Student: The target is a DUF7716 domain-containing protein from Gammaproteobacteria.

Target sequence: MTIDVLITLATVLLKIEDLPWEYALYIPAAEATWSEDMKCMVLDPEETDDPDDDPDVAKVNCLKYALTISDVQDIVENANAQKKNIDSKVLLDAIKYYYDNGAFITLS

Starting binder: RPDFSRIENPREVAFYRAYFAIQAFSRSNGGPPLSEEQLAILRTIAEESDSVLLRRDVRAFLERVQ

Structure prediction before any mutation:
Amino acid sequence: MTIDVLITLATVLLKIEDLPWEYALYIPAAEATWSEDMKCMVLDPEETDDPDDDPDVAKVNCLKYALTISDVQDIVENANAQKKNIDSKVLLDAIKYYYDNGAFITLS
Amino acid sequence: RPDFSRIENPREVAFYRAYFAIQAFSRSNGGPPLSEEQLAILRTIAEESDSVLLRRDVRAFLERVQ
């Protein structure tokens, strides 16, 4: 049970290759510091009464749009191409970096 | 991964291709600055695409690169 429910960012990263690329990651609207325990949701951004607004379930849970699942999958693929045996903390850093900068992190 | 073969509207295909090209440029060049032409293309996509996902993603991308 990984879509449409509140889960940790660590769980998203563990399941990332099985998540639907058309969905998006929604993160706490007020969260400035990301952690593996950060609660988030993977939701269909088109499941909304207002196409220019977030899904009601995201708003009820105080979440905001962060990145598409396709973007997260690309970030993980890029990180794995740079280094072998990358742990989840490094993947978290790569996602946060991309979120902040619109660019892939350089690992090394 | 995005699969354009299911998108029948050629205007929407052009939007996705343009956005992915600009995104790839940003990803490879450490992010901003983008050219005024690139920004104008992104603004058009954010306003005119029929895809909720594309509009949301392009809008979020614009907030990061401006």

All structures and outcomes here are computed rather than measured, so real binding may differ.

In the first trial, does the binder mutation P2Y send binding up, down, or leave it flat?

Tutor: Flat, by prediction. In this loop, proline rests against the target's W21. Tyrosine keeps that contact and reaches target S70, while binder R1 gains a salt bridge to target D74. The additions bring no clear benefit, so the parent sequence, our best so far, stays unchanged.

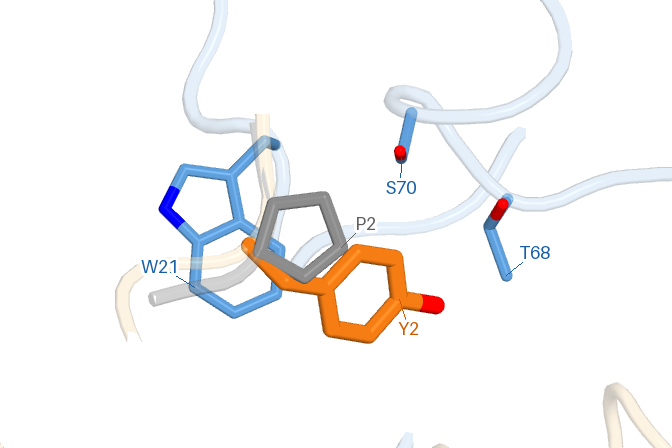
P2Y is shown with the old side chain gray, the new one orange, and target W21, T68 and S70 blue. The close-ups each come from a single predicted structure, whose polar contacts are dashed; the text goes by what most predictions agree on, which may be fewer bonds.

Student: Should F61W be considered a downgrade from the parent sequence?

Tutor: No, a predicted upgrade, and it carries forward. Phenylalanine on helix 3 only grazes target G102. The larger tryptophan packs against target Y98 and G102 and hydrogen-bonds to the G102 backbone, which plausibly explains the gain.

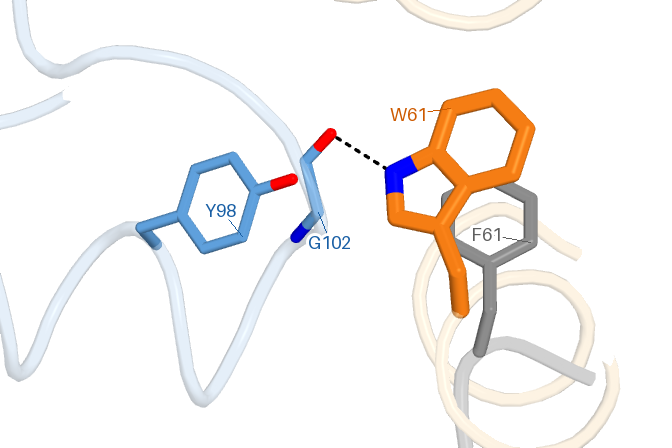
F61W is shown with target Y98 and G102.

Student: Is binding better after V52D, or not?

Tutor: Not. It's predicted to be far worse. Valine on helix 3 sits against target E46, T48, D49 and P51, whereas the variant cannot be placed reliably. Those acidic neighbours probably repel aspartate.

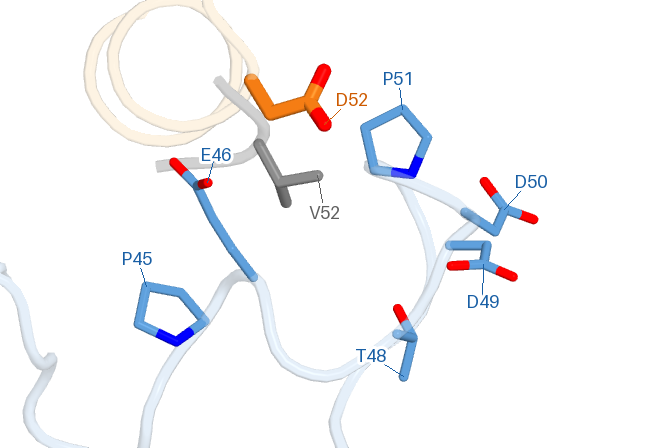
V52D is shown with target E46, T48, D49 and P51.

Student: Does R56Y leave the target bound more firmly?

Tutor: No, far less firmly in the prediction, with no dependable pose. This helix 3 arginine forms a salt bridge with target D54 and hydrogen-bonds to the target backbone at P51 and D53. Uncharged tyrosine presumably cannot replace that network.

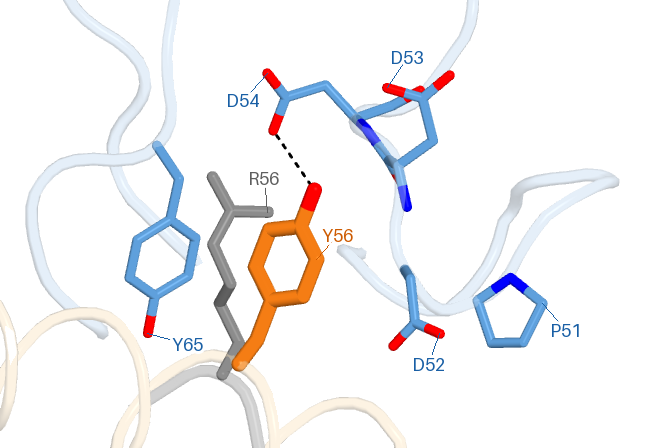
R56Y is shown with target P51, D53, D54 and Y65.

Student: Up, down, or flat for D3L?

Tutor: Down, as modelled. Leucine in the binder's loop packs against target W21, which aspartate only brushes, but binder Y16 and F20 lose their contacts with that ring. The new contact may come at their expense.

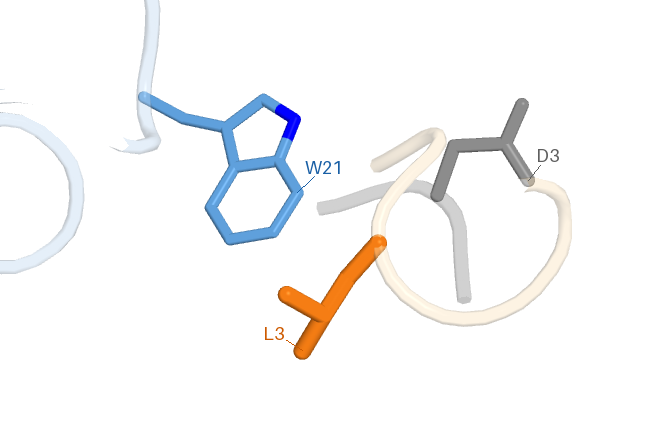
D3L is shown beside target W21.

Student: Is V52M with R59S a downgrade?

Tutor: Yes, a predicted downgrade. On helix 3, methionine keeps valine's contacts with target E46 and P51 but loses T48 and D49. Serine gives up arginine's salt bridge to target D52 and its hydrogen bond to the P51 backbone. This trial cannot separate their effects.

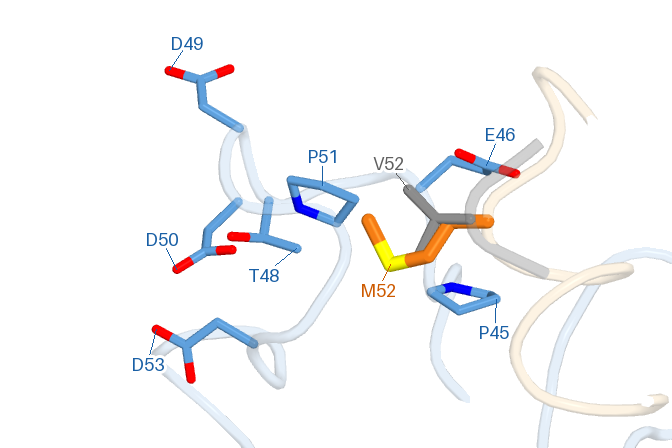
V52M is shown with target E46, T48, D49 and P51.

Student: Is binding better after L53E with V65I?

Tutor: No, it's expected to be far worse, and the binder shifts position. Leucine on helix 3 packs against target E22, P45 and T68. Glutamate loses that packing and sits near target E46, where repulsion is likely. Isoleucine also loses valine's contact with target G102, so either mutation could contribute.

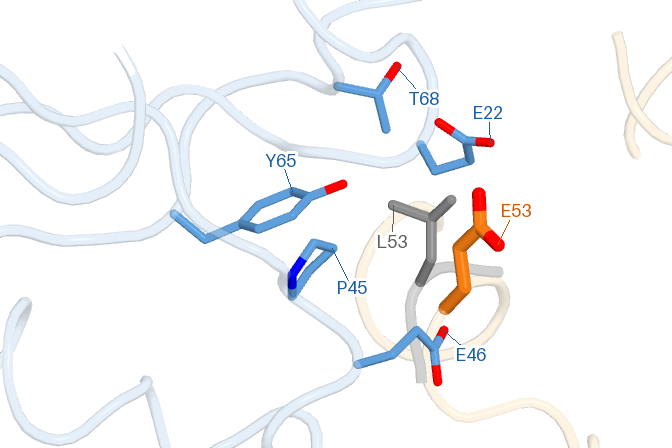
L53E is shown with target E22, P45, E46 and T68.

Student: I'm curious whether R1Y holds the target more firmly.

Tutor: No, less firmly, by prediction. The loop arginine only skims target D74 and E77, and tyrosine finds no lasting contact. A positive charge may help near these acids even without close pairing.

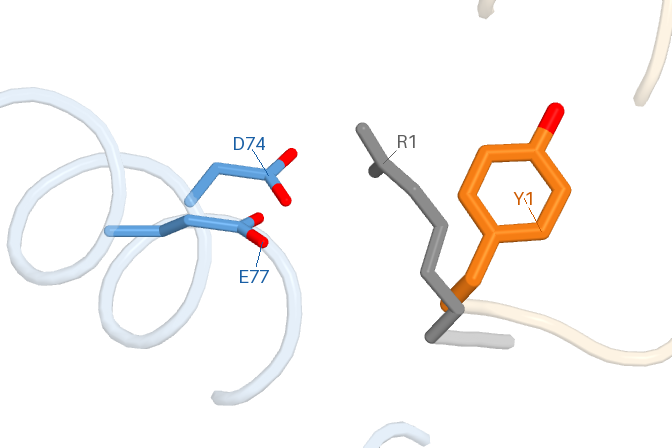
R1Y is shown with target D74 and E77.

Student: Is binding up, down, or flat with Q23M?

Tutor: Flat in the model, so it isn't kept. Glutamine on helix 1 hydrogen-bonds to target Y98, which methionine hardly reaches. New packing elsewhere, including binder A60 against target Y65, may compensate.

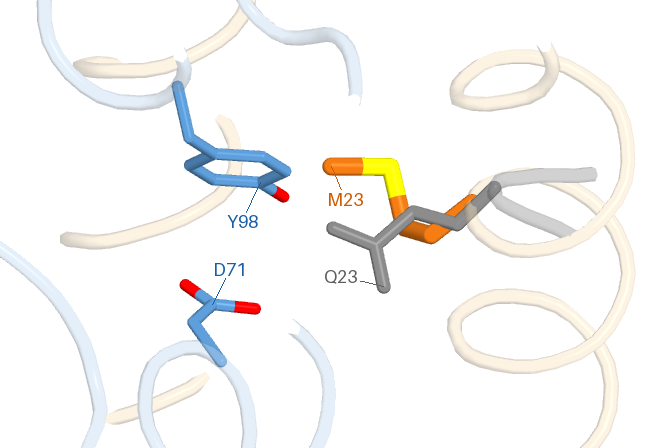
Q23M is shown with target D71 and Y98.

Student: Should we consider R59Y with R64Y a downgrade?

Tutor: Yes, a large predicted downgrade, with no trustworthy placement. In the parent sequence, R59 pairs with target D52, while R64 hydrogen-bonds to the target backbone at A66 and Y99. Bulky rings may fit poorly along this face of helix 3, though neither is tested alone.

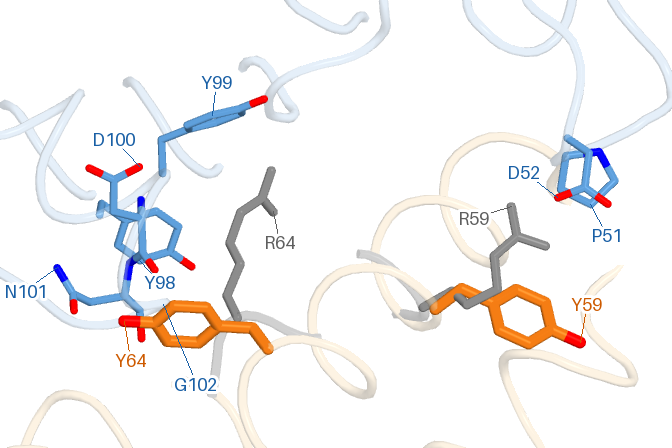
R59Y and R64Y are laid onto the parent's pose, with target P51, D52, Y99 and G102.

Student: Is binding better after Y16F with Q23Y, or not?

Tutor: Not. It's computed to be far worse. On helix 1, Y16 leans on target W21 and Q23 hydrogen-bonds to target Y98. The variant has no reliable pose, so the contacts cannot tell us which mutation hurts.

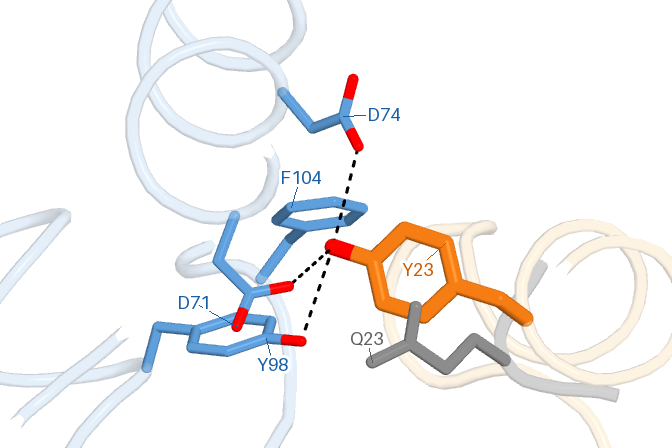
Q23Y is shown with target D71, D74, Y98 and F104.

Student: Does R27N give a firmer hold than the parent sequence?

Tutor: No, a weaker predicted hold. From helix 1, arginine forms salt bridges with target D71 and D74, hydrogen-bonds to Y98 and packs against Y98 and F104. Asparagine retains only the F104 packing, probably because it lacks both reach and charge.

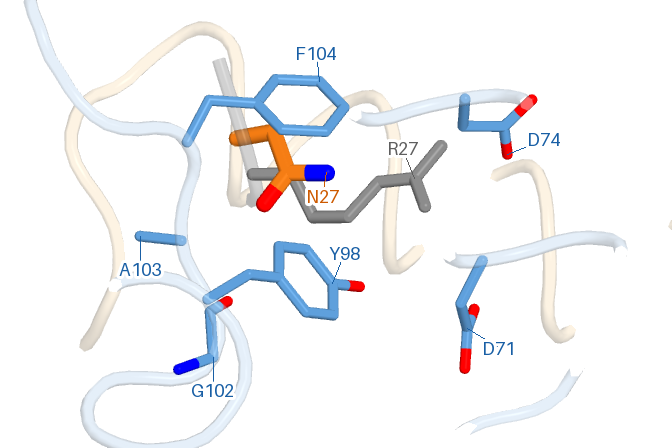
R27N is shown with target D71, D74, Y98 and F104.

Student: Up, down, or flat for V52P?

Tutor: Far down, by prediction. Proline still touches target E46 and P51, but loses T48, D49 and valine's backbone hydrogen bond to E46. Proline has no backbone NH to donate, which may explain why it fares so poorly.

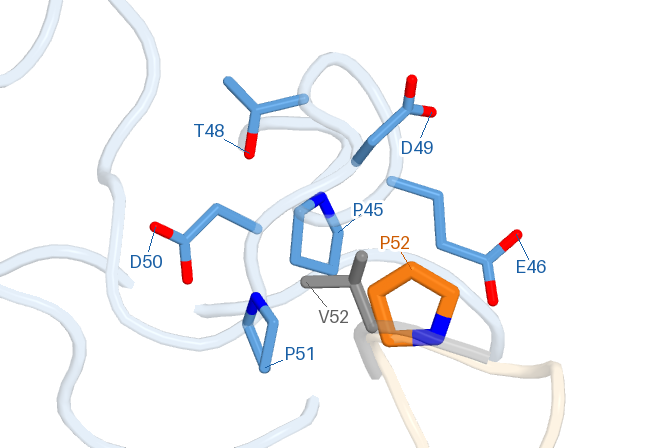
V52P is shown with target E46, T48, D49 and P51.

Student: Is R59A a downgrade?

Tutor: No, essentially a lateral move in the model, and arginine stays. Alanine loses the salt bridge to target D52 and the hydrogen bond to the P51 backbone, so these seem dispensable. That points toward V52M as the problem in its pairing with R59S, without proving it.

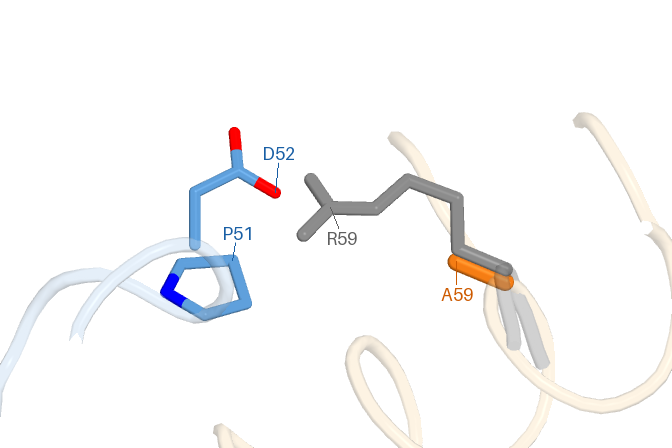
R59A is shown with target P51 and D52.

Student: Is binding better after L53Y with R64M?

Tutor: Better, yes, as predicted, and both join the parent sequence. Tyrosine keeps leucine's packing against target E22 and T68 and trades P45 for W21. Methionine gives up arginine's hydrogen bonds but adds target L67 and Y98 to its contacts with Y99 and G102. Broader hydrophobic packing may be the reason, though the credit belongs to the pair.

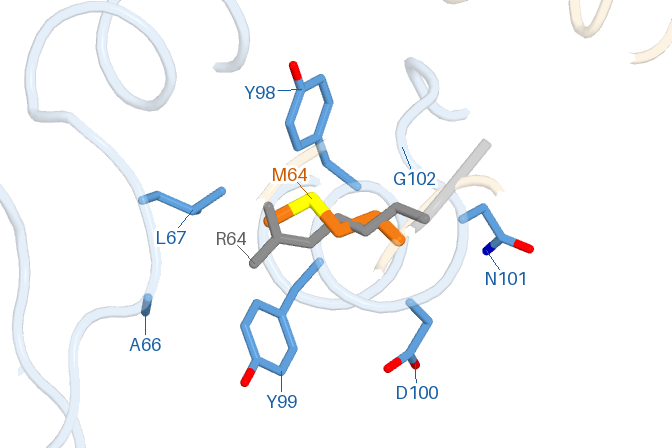
R64M is shown with target L67, Y98, Y99 and G102.

Student: Does Y53E with R59K leave the target bound more firmly?

Tutor: No, far less firmly, by prediction, and without a credible pose. Glutamate replaces the ring lying against target W21, E22 and T68, while lysine replaces an arginine bonded to the backbone of target D52. Both variants with glutamate at 53 fare badly, suggesting repulsion by nearby acids, but each carries another mutation.

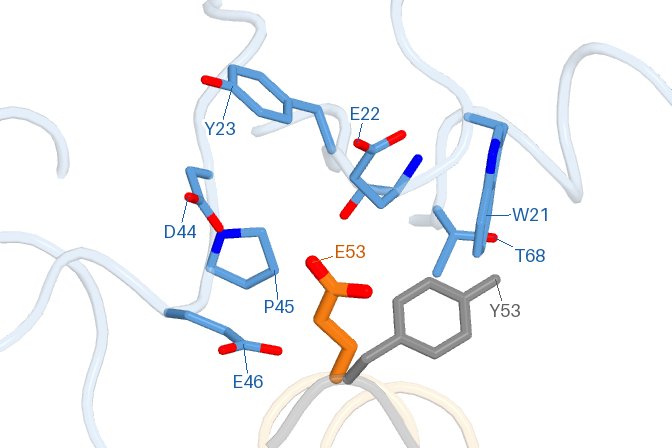
Y53E is laid onto the parent's pose, with target W21, E22, E46 and T68.

Student: Up, down, or flat for W61F?

Tutor: Up in the prediction, so it's kept. Phenylalanine retains packing against target G102 but loses tryptophan's Y98 contact and hydrogen bond. Elsewhere, binder Q23 gains a hydrogen bond to target D71, and binder S26 gains one to the G102 backbone.

This undoes the earlier F61W improvement. With binder M64 now covering target Y98, the larger ring may no longer be useful. A residue's value can depend on its neighbours.

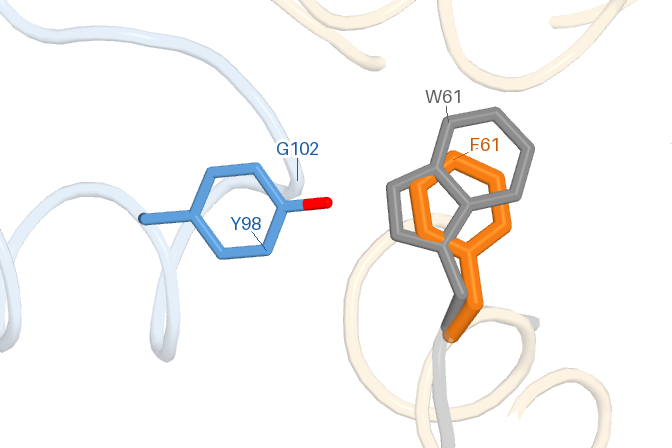
W61F is shown with target Y98 and G102.

Student: Which design is best overall?

Tutor: The one from that trial. It differs from the start only by L53Y and R64M, yet its predicted binding is far better, and its interface is modelled with confidence.

Final binder: RPDFSRIENPREVAFYRAYFAIQAFSRSNGGPPLSEEQLAILRTIAEESDSVYLRRDVRAFLEMVQ

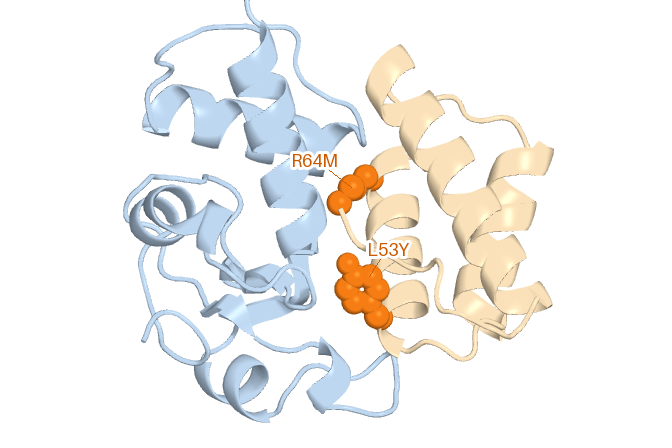
The final complex has the target pale blue, the binder pale orange, and side chains that differ from the start as orange spheres.

Student: What does this target want from a binder?

Tutor: The predictions favor arginines against its acidic patches, with hydrophobic packing nearby. Keep binder R27 facing target D71 and D74, and binder R56 facing target D54. Not every salt bridge matters equally, since binder position 59 tolerates alanine.

On the binder's helix 3, they favor compact valine at 52, and tyrosine at 53 together with methionine at 64, which reach target W21 and the L67, Y98 and Y99 patch respectively. Alongside that pair, phenylalanine suits 61 better than tryptophan.

They argue against aspartate or proline at binder position 52, tyrosine at 1 or 56, leucine at 3 and asparagine at 27. Glutamate at 53 and tyrosines at 23, 59 and 64 also look risky, though that evidence comes only from paired mutations.